The target is a bacterial carrier domain-containing protein.

Target sequence: MKNQDILNKVATSFSRVLEHNNFTLTESTTANDVDGWESITHMMIISDIEKSFNIKFKLMDLMNMDTVGDLIKAIDKELNAIHS

Starting nanobody sequence: QVQLVESGGGLVQAGGSLRLSCAASGSTSRILIMGWYRQAPGKQRELVAAILIDGSTTYADSVKGRFTISRGNAKNTVYLQMNSLSVEDTAVYYCAAKNVMQPRLGPDDELNLYWGQGTQVTVSS

Co-folded model of the target and the binder:
Amino acid sequence: MKNQDILNKVATSFSRVLEHNNFTLTESTTANDVDGWESITHMMIISDIEKSFNIKFKLMDLMNMDTVGDLIKAIDKELNAIHS
Amino acid sequence: QVQLVESGGGLVQAGGSLRLSCAASGSTSRILIMGWYRQAPGKQRELVAAILIDGSTTYADSVKGRFTISRGNAKNTVYLQMNSLSVEDTAVYYCAAKNVMQPRLGPDDELNLYWGQGTQVTVSS
């Protein structure tokens, strides 16, 4: 799955959880750039993504995410682990 | 901005116990992770324990079964209960916190964490 395809599905998860579309996600996006992105909604977004991609993030990867780019890398890593 | 204040360090005999506390203040609504790192003289700072907002925890292999991280009632406080201490546990212990998807705090900051001042734990034989 290409990074743009991952990013598009991630944006859908954000819109679903945050209940608005007033953002543009790039690999450098942080929580300061998206209204309503707080610790609780973050865990809801993570859970929605896990269901959407049928993956389970490792705790250490969750701890090391600073940007949307890091989130995309973690998704790609888990998708590759399923198919390898 | 997040500020972290540690307490509970000190001198203890091998086999003894200590309880560290860390209170967070400032803009705490975005705190995703709180935890403890330690640094012994001549060694790299290493993760000891961390707790996410959902309560899930991780521990370094060297402390599993002996140390317990927990969250206080106010949720902006974490504790590290350290049992069965040995001389190898001697280090400066740092409270750390990370906000959800926080901007890089510095260009060379690989961990990207807020840090407390550190509290010394010394285990005598």
């Amino acid at each position: 799955m290409k990074n743009q395809d991952i990013l598009n599905k991630v944006a859908t998860s954000f819109s679903r959880v945050l209940e608005h579309n007033n953002f543009t996600l790039t690999e450098s996006t942080t929580a300061n750039d998206v209204d309503g992105w707080e610790s609780i909604t973050h865990m809801m977004i993570i859970s929605d993504i896990e269901k959407s991609f049928n993956i389970k993030f490792k705790l250490m990867d969750l701890m090391n995410m600073d940007t949307v780019g890091d989130l995309i890398k973690a998704i790609d890593k888990e998708l590759n682990a399923i198919h390898s | 901005q997040v500020q972290l204040v540690e307490s509970g360090g000190g001198l203890v005999q091998a086999g003894g116990s200590l309880r560290l506390s860390c209170a967070a203040s400032g803009s705490t609504s975005r705190i995703l992770i709180m935890g403890w790192y330690r640094q012994a003289p001549g060694k790299q700072r290493e993760l000891v324990a961390a707790i996410l907002i959902d309560g899930s925890t991780t521990y370094a292999d060297s402390v599993k079964g002996r140390f317990t991280i927990s969250r206080g009632n106010a949720k902006n406080t974490v504790y590290l209960q350290m049992n069965s201490l040995s001389v190898e546990d001697t280090a400066v212990y740092y409270c750390a916190a990370k906000n959800v998807m926080q901007p890089r705090l510095g260009p060379d900051d690989e961990l990207n964490l807020y840090w407390g001042q550190g509290t010394q734990v010394t285990v005598s034989s």

All structures and binding outcomes here are computed predictions, not measurements.

The first candidate, I31S in CDR1 (numbering each chain sequentially), makes an interaction predicted to lose strength against the starting design, which remains the reference, meaning the best design so far. Both isoleucine and serine only graze target S39, but the neighboring binder residue R30 loses its packing against target A31 and its hydrogen bond to target N32. The isoleucine may help position the loop.

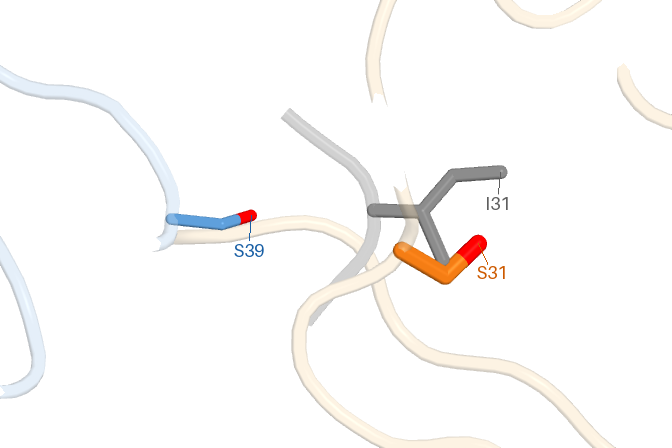
I31S beside target S39, with the old side chain in gray, the new one in orange and the target in blue. In every panel, a dashed line is a polar contact in that particular model; the text counts only contacts that most of the models share.

M101F+N112R, in CDR3, likely makes the nanobody a tighter binder than the reference. F101 keeps the backbone hydrogen bond to target A31 and, while giving up packing on T30 and A31, reaches target V68 and L71, suggesting that the ring fills this hydrophobic site better. R112 hydrogen-bonds to the backbone of target D66. Either replacement could be responsible, and both carry forward.

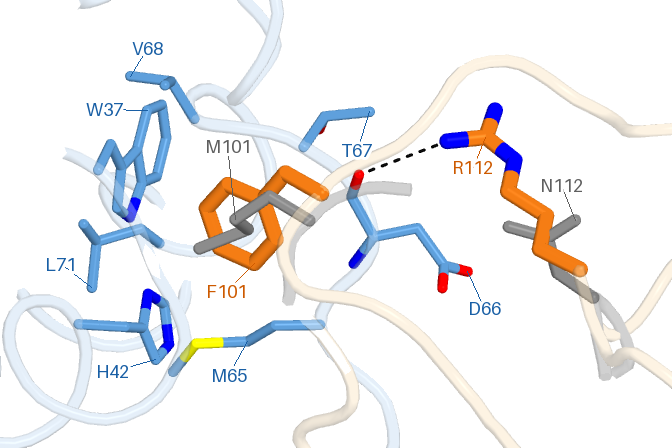
M101F+N112R among target W37, H42, M65, D66, T67, V68 and L71.

According to the prediction, T58W+L111R+L113R makes the binder better at holding the target. In CDR2, T58 lies against target M60 and M63, and the broader tryptophan covers L59 too. In CDR3, R111 brushes target D66 and R113 brushes target M63, and their charge may suit the acidic D66. Binder K98 also gains a hydrogen bond to the backbone of target M65. All three replacements enter the reference.

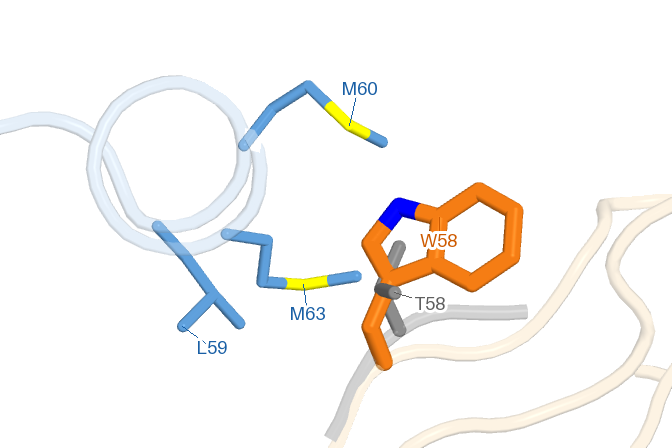
T58W beside target L59, M60 and M63.

The P103G variant probably binds the target worse than the reference. The CDR3 proline rests against target T30, whereas glycine only skims T30, D66 and T67. Glycine also allows more backbone motion, which may make the loop harder to hold in place. Proline stays.

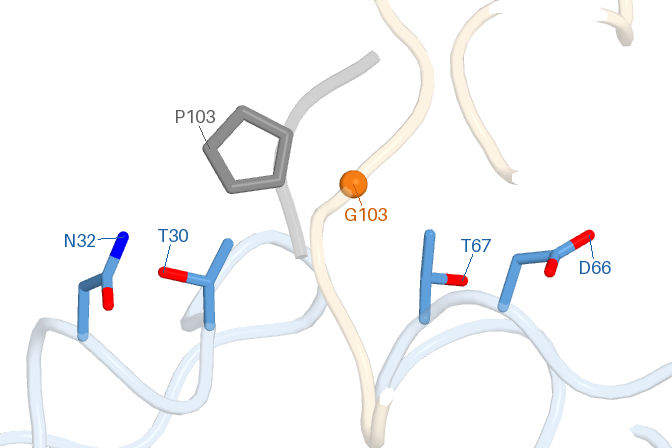
P103G near target T30, N32, D66 and T67.

For L52F+F101M, the predicted change in binding is a decrease, and neither is kept. F52 in CDR2 adds contact with target M43 and L62, but M101 falls short of target V68 and L71. Binder S29 and R30 also lose hydrogen bonds. The missing ring at 101 and the added bulk at 52 are both plausible causes.

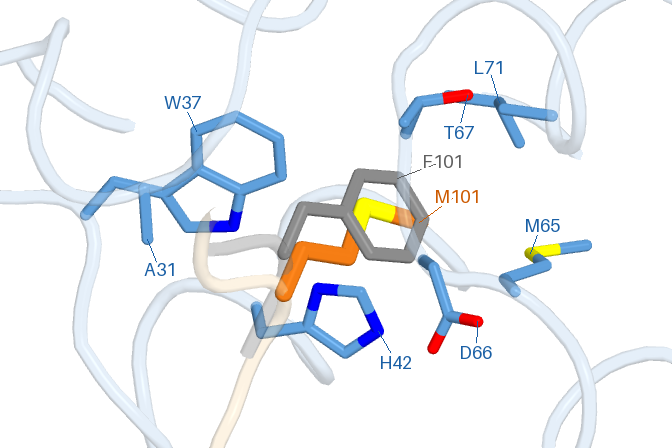
F101M among target A31, W37, H42, M65, D66, T67 and L71.

The modelled interaction of S56I+W58Y+F101V loses a great deal of strength, so the reference stands. In the reference, S56 and W58 share target L59, and F101 reaches target V68 and L71. Valine is probably too short to do likewise, but this candidate cannot be placed reliably on the target, so its contacts are unknown.

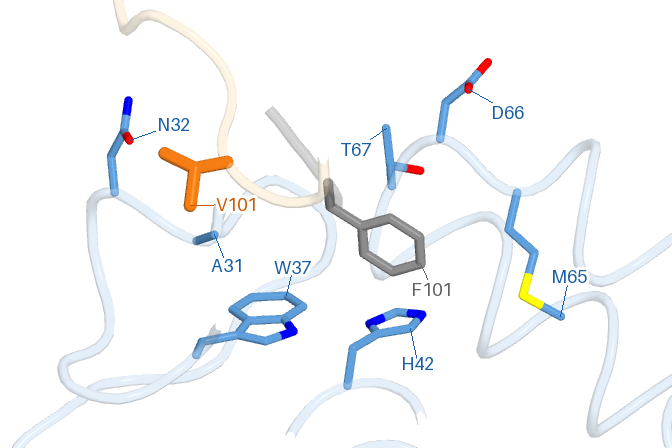
F101V laid onto the reference pose, with target A31, W37, H42, M65, D66 and T67.

L32A likely makes the nanobody a far looser binder than the reference. This CDR1 leucine sits against target H42 and M43, while alanine makes only glancing contact with S39 and H42. Binder V100 also slips off target S39. As a lone replacement, it suggests that leucine's nonpolar reach is important here, and L32 stays.

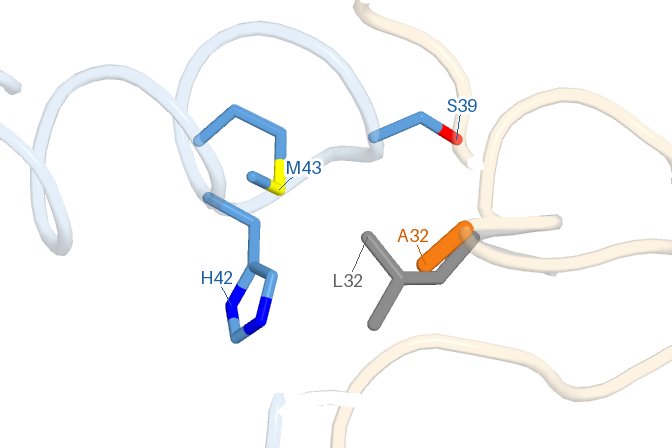
L32A beside target S39, H42 and M43.

The prediction has I33Y+I53M making the binder worse at holding the target. Y33 meets target M63 just as isoleucine does, and M53 trades target M43 for I40. Meanwhile binder L32 loses its packing on target H42 and M43, and binder K98 its hydrogen bond to the M63 backbone. The new side chains may disturb these contacts, and both are dropped.

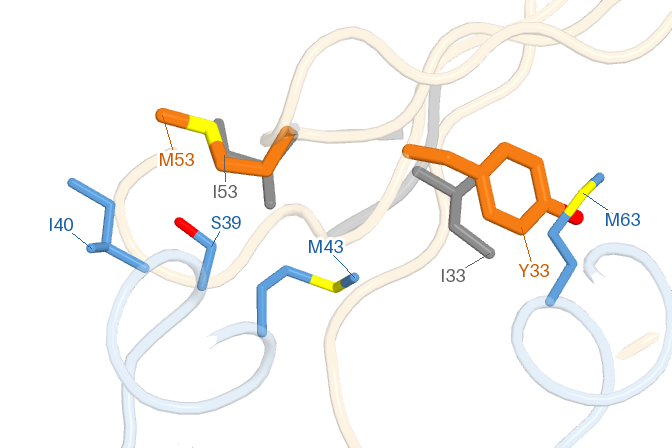
I33Y+I53M with target S39, I40, M43 and M63.

The W58T+F101M+R111F variant is expected to bind far worse than the reference and is set aside. T58 keeps target L59 but loses M60 and M63, M101 loses target V68 and L71, and F111 has no lasting contact where arginine brushes target D66. Thinning two hydrophobic patches at once could explain the drop, though the lost charge may contribute.

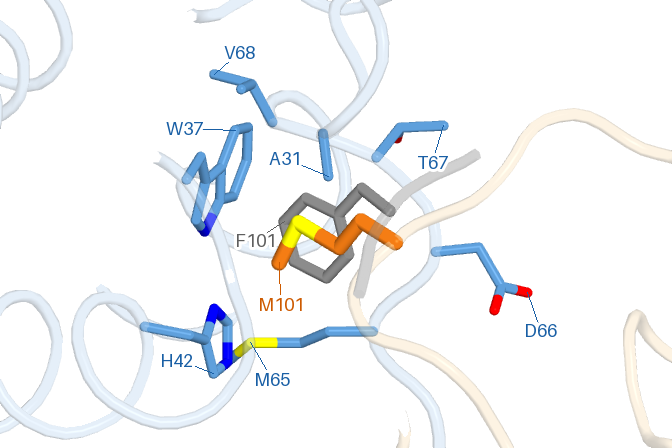
F101M among target A31, W37, H42, M65, D66, T67 and V68.

For Q102P+R113Q, the computed change in binding is essentially none, and the reference is retained. Either residue at 102 only grazes target T30 and D66, and Q113 gives up a faint contact with target M63. Other contacts come and go, but these two CDR3 side chains appear peripheral in this pose.

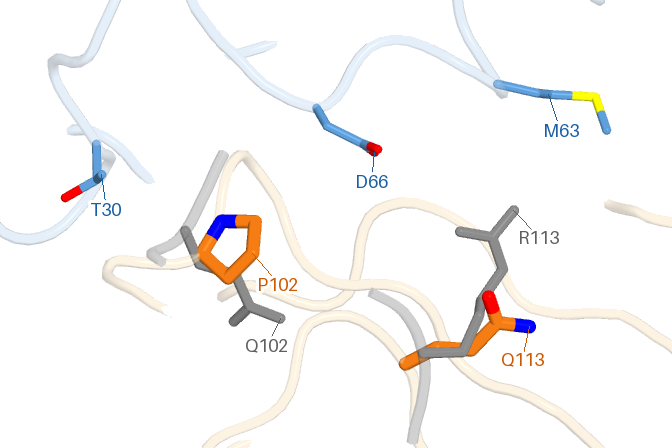
Q102P+R113Q near target T30, M63 and D66.

The interaction made by I31L+L52F is predicted to weaken, and neither replacement is kept. L31 skims target S39 as isoleucine does, and F52 again adds target M43 and L62. However, binder S29 and R30 lose their hydrogen bond and salt bridge to target E38, and binder K98 loses its bond to the M63 backbone. Extra packing at 52 may come at the expense of polar contacts, although L31 could share the blame.

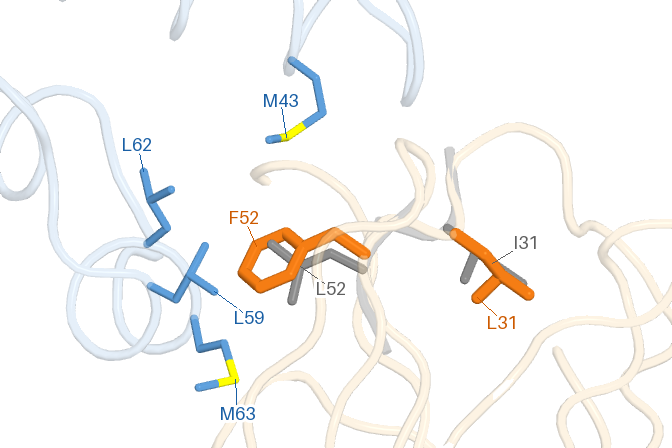
I31L+L52F with target M43, L59, L62 and M63.

L52A likely gives a tighter binder and becomes the reference. Leucine presses on target L59 and M63, whereas alanine hardly reaches L59. Binder I33 now packs against target L59 and L62, and binder L32 against target S39, although binder A50, W58 and K98 lose contacts with M63. A small residue at 52 seems to let CDR1 settle closer to the target.

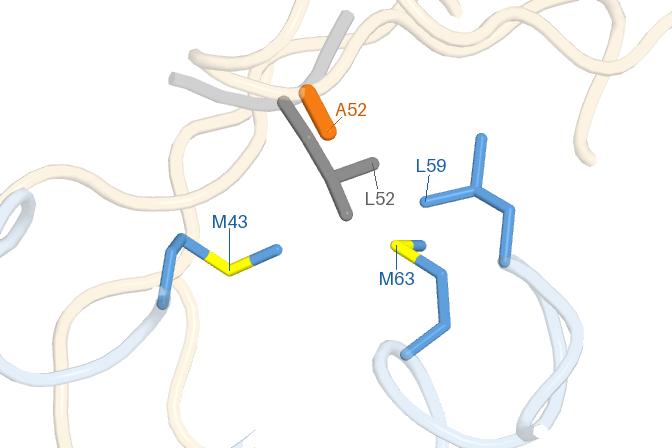
L52A beside target M43, L59 and M63.

According to the prediction, W58T makes the binder far worse at holding the target. Tryptophan spans target L59 and M60, while threonine reaches only L59. This isolates position 58 and suggests that a broad ring suits these nonpolar side chains much better than a small polar group. W58 stays.

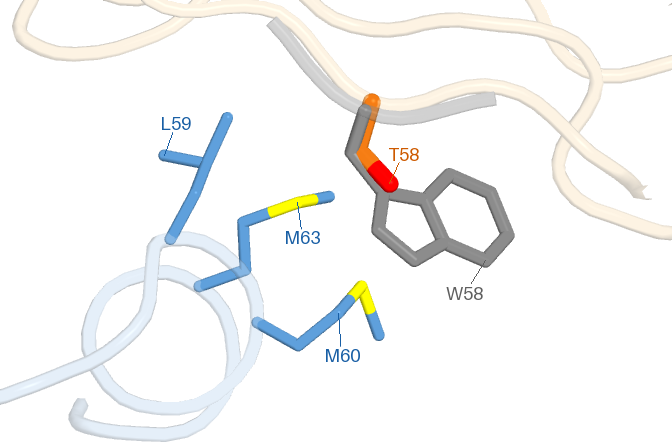
W58T beside target L59, M60 and M63.

The P103A variant probably binds about as well as the reference, which is unchanged. Alanine gives up most of proline's contact with target T30, so that packing seems dispensable. This fits the idea that glycine's earlier cost comes from flexibility.

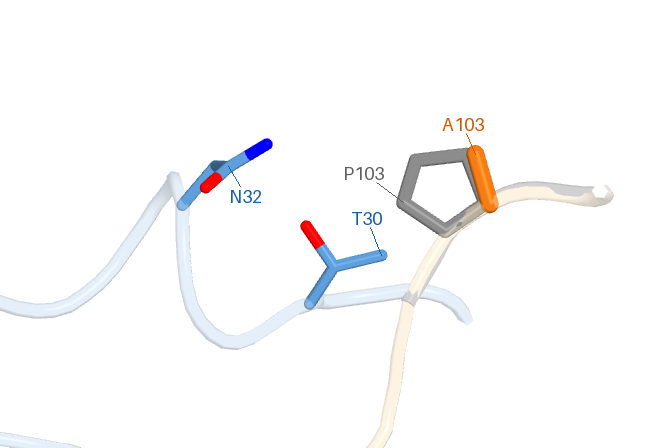
P103A near target T30 and N32.

For P103V, the predicted change in binding is a decrease, so proline remains. Like alanine, valine only brushes target T30. Binder V100 loses target E38, while binder R30 gains a hydrogen bond to the backbone of target W37. These contacts do not clearly explain the result, though a branched side chain may suit the loop's shape poorly.

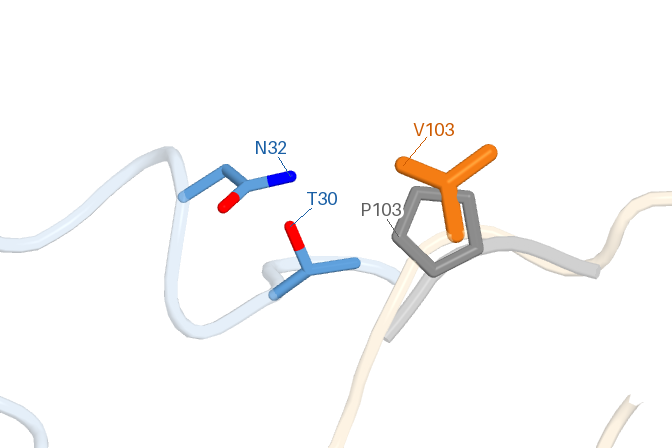
P103V near target T30 and N32.

The computed interaction of A52L+R112N loses much of its strength against the reference, and both are discarded. L52 contacts target M43, L59, L62 and M63, but binder I33 loses L59 and L62, and binder L32 loses S39, undoing the gains seen with alanine. N112 also gives up arginine's charge and most of its contact with target D66. Both changes may contribute.

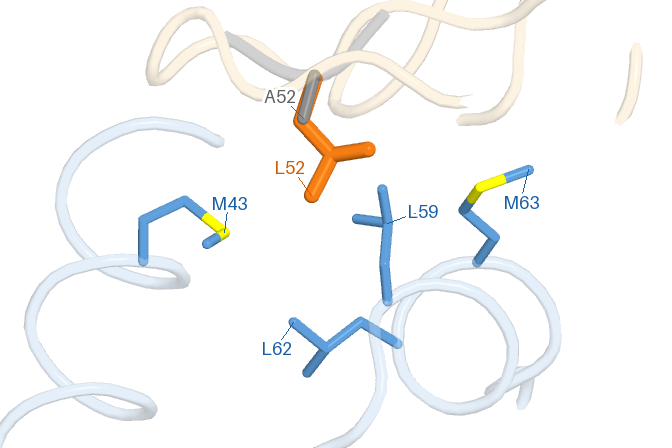
A52L beside target M43, L59, L62 and M63.

I31H+T57H+W58F likely makes a far looser binder, leaving the reference in place. Binder I31 and T57 touch the target only lightly in the reference, while W58 covers target L59 and M60. The smaller ring or either histidine could be at fault, but with no dependable pose, contacts cannot settle the matter.

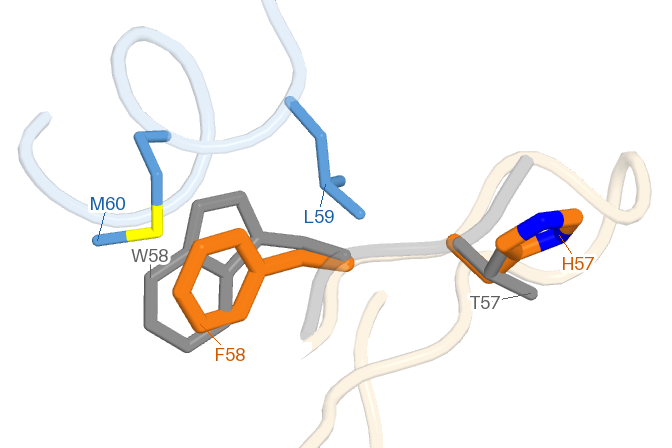
T57H+W58F laid onto the reference pose, with target L59 and M60.

The best design overall carries L52A+T58W+M101F+L111R+N112R+L113R. It is predicted to bind far better than the start, with a confidently modelled interface.

Final sequence: QVQLVESGGGLVQAGGSLRLSCAASGSTSRILIMGWYRQAPGKQRELVAAIAIDGSTWYADSVKGRFTISRGNAKNTVYLQMNSLSVEDTAVYYCAAKNVFQPRLGPDDERRRYWGQGTQVTVSS

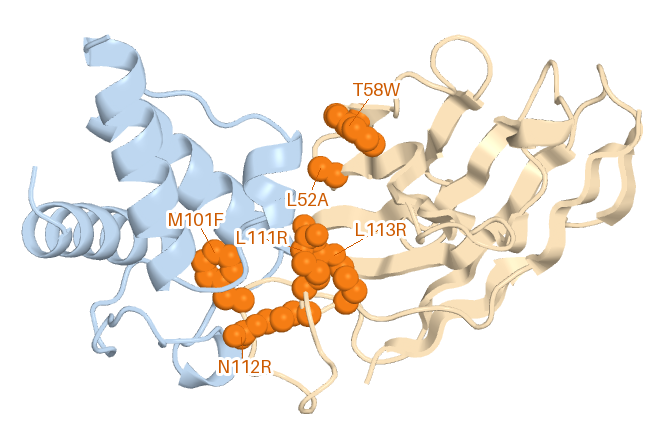
The final complex, with the target in pale blue, the binder in pale orange and side chains that differ from the start as orange spheres.

The predictions favor a binder with two aromatic anchors. F101 sits among target W37, H42, M65, V68 and L71 while its backbone bonds to A31, and W58 covers target L59 and M60. Medium-sized aliphatic residues complete the nonpolar surface: L32 on target H42 and M43, I33 on target L59, L62 and M63, and I53 on target S39, I40 and M43. Position 52 does best as alanine, apparently because it leaves room for its neighbors.

Polar contacts accompany this core. Binder S29 and R30 both engage target E38, while binder K98 and R113 form salt bridges with target D66, R112 lies against it, and R111 hydrogen-bonds to target N64. Positive charge seems welcome there, although no arginine is tested alone and a candidate lacking R113 fares about equally.

The predictions argue against shrinking binder L32 or W58, serine at 31, and glycine or valine at 103. Less directly, since the evidence comes from combined replacements, they also discourage removing the ring at 101 or adding one at 52.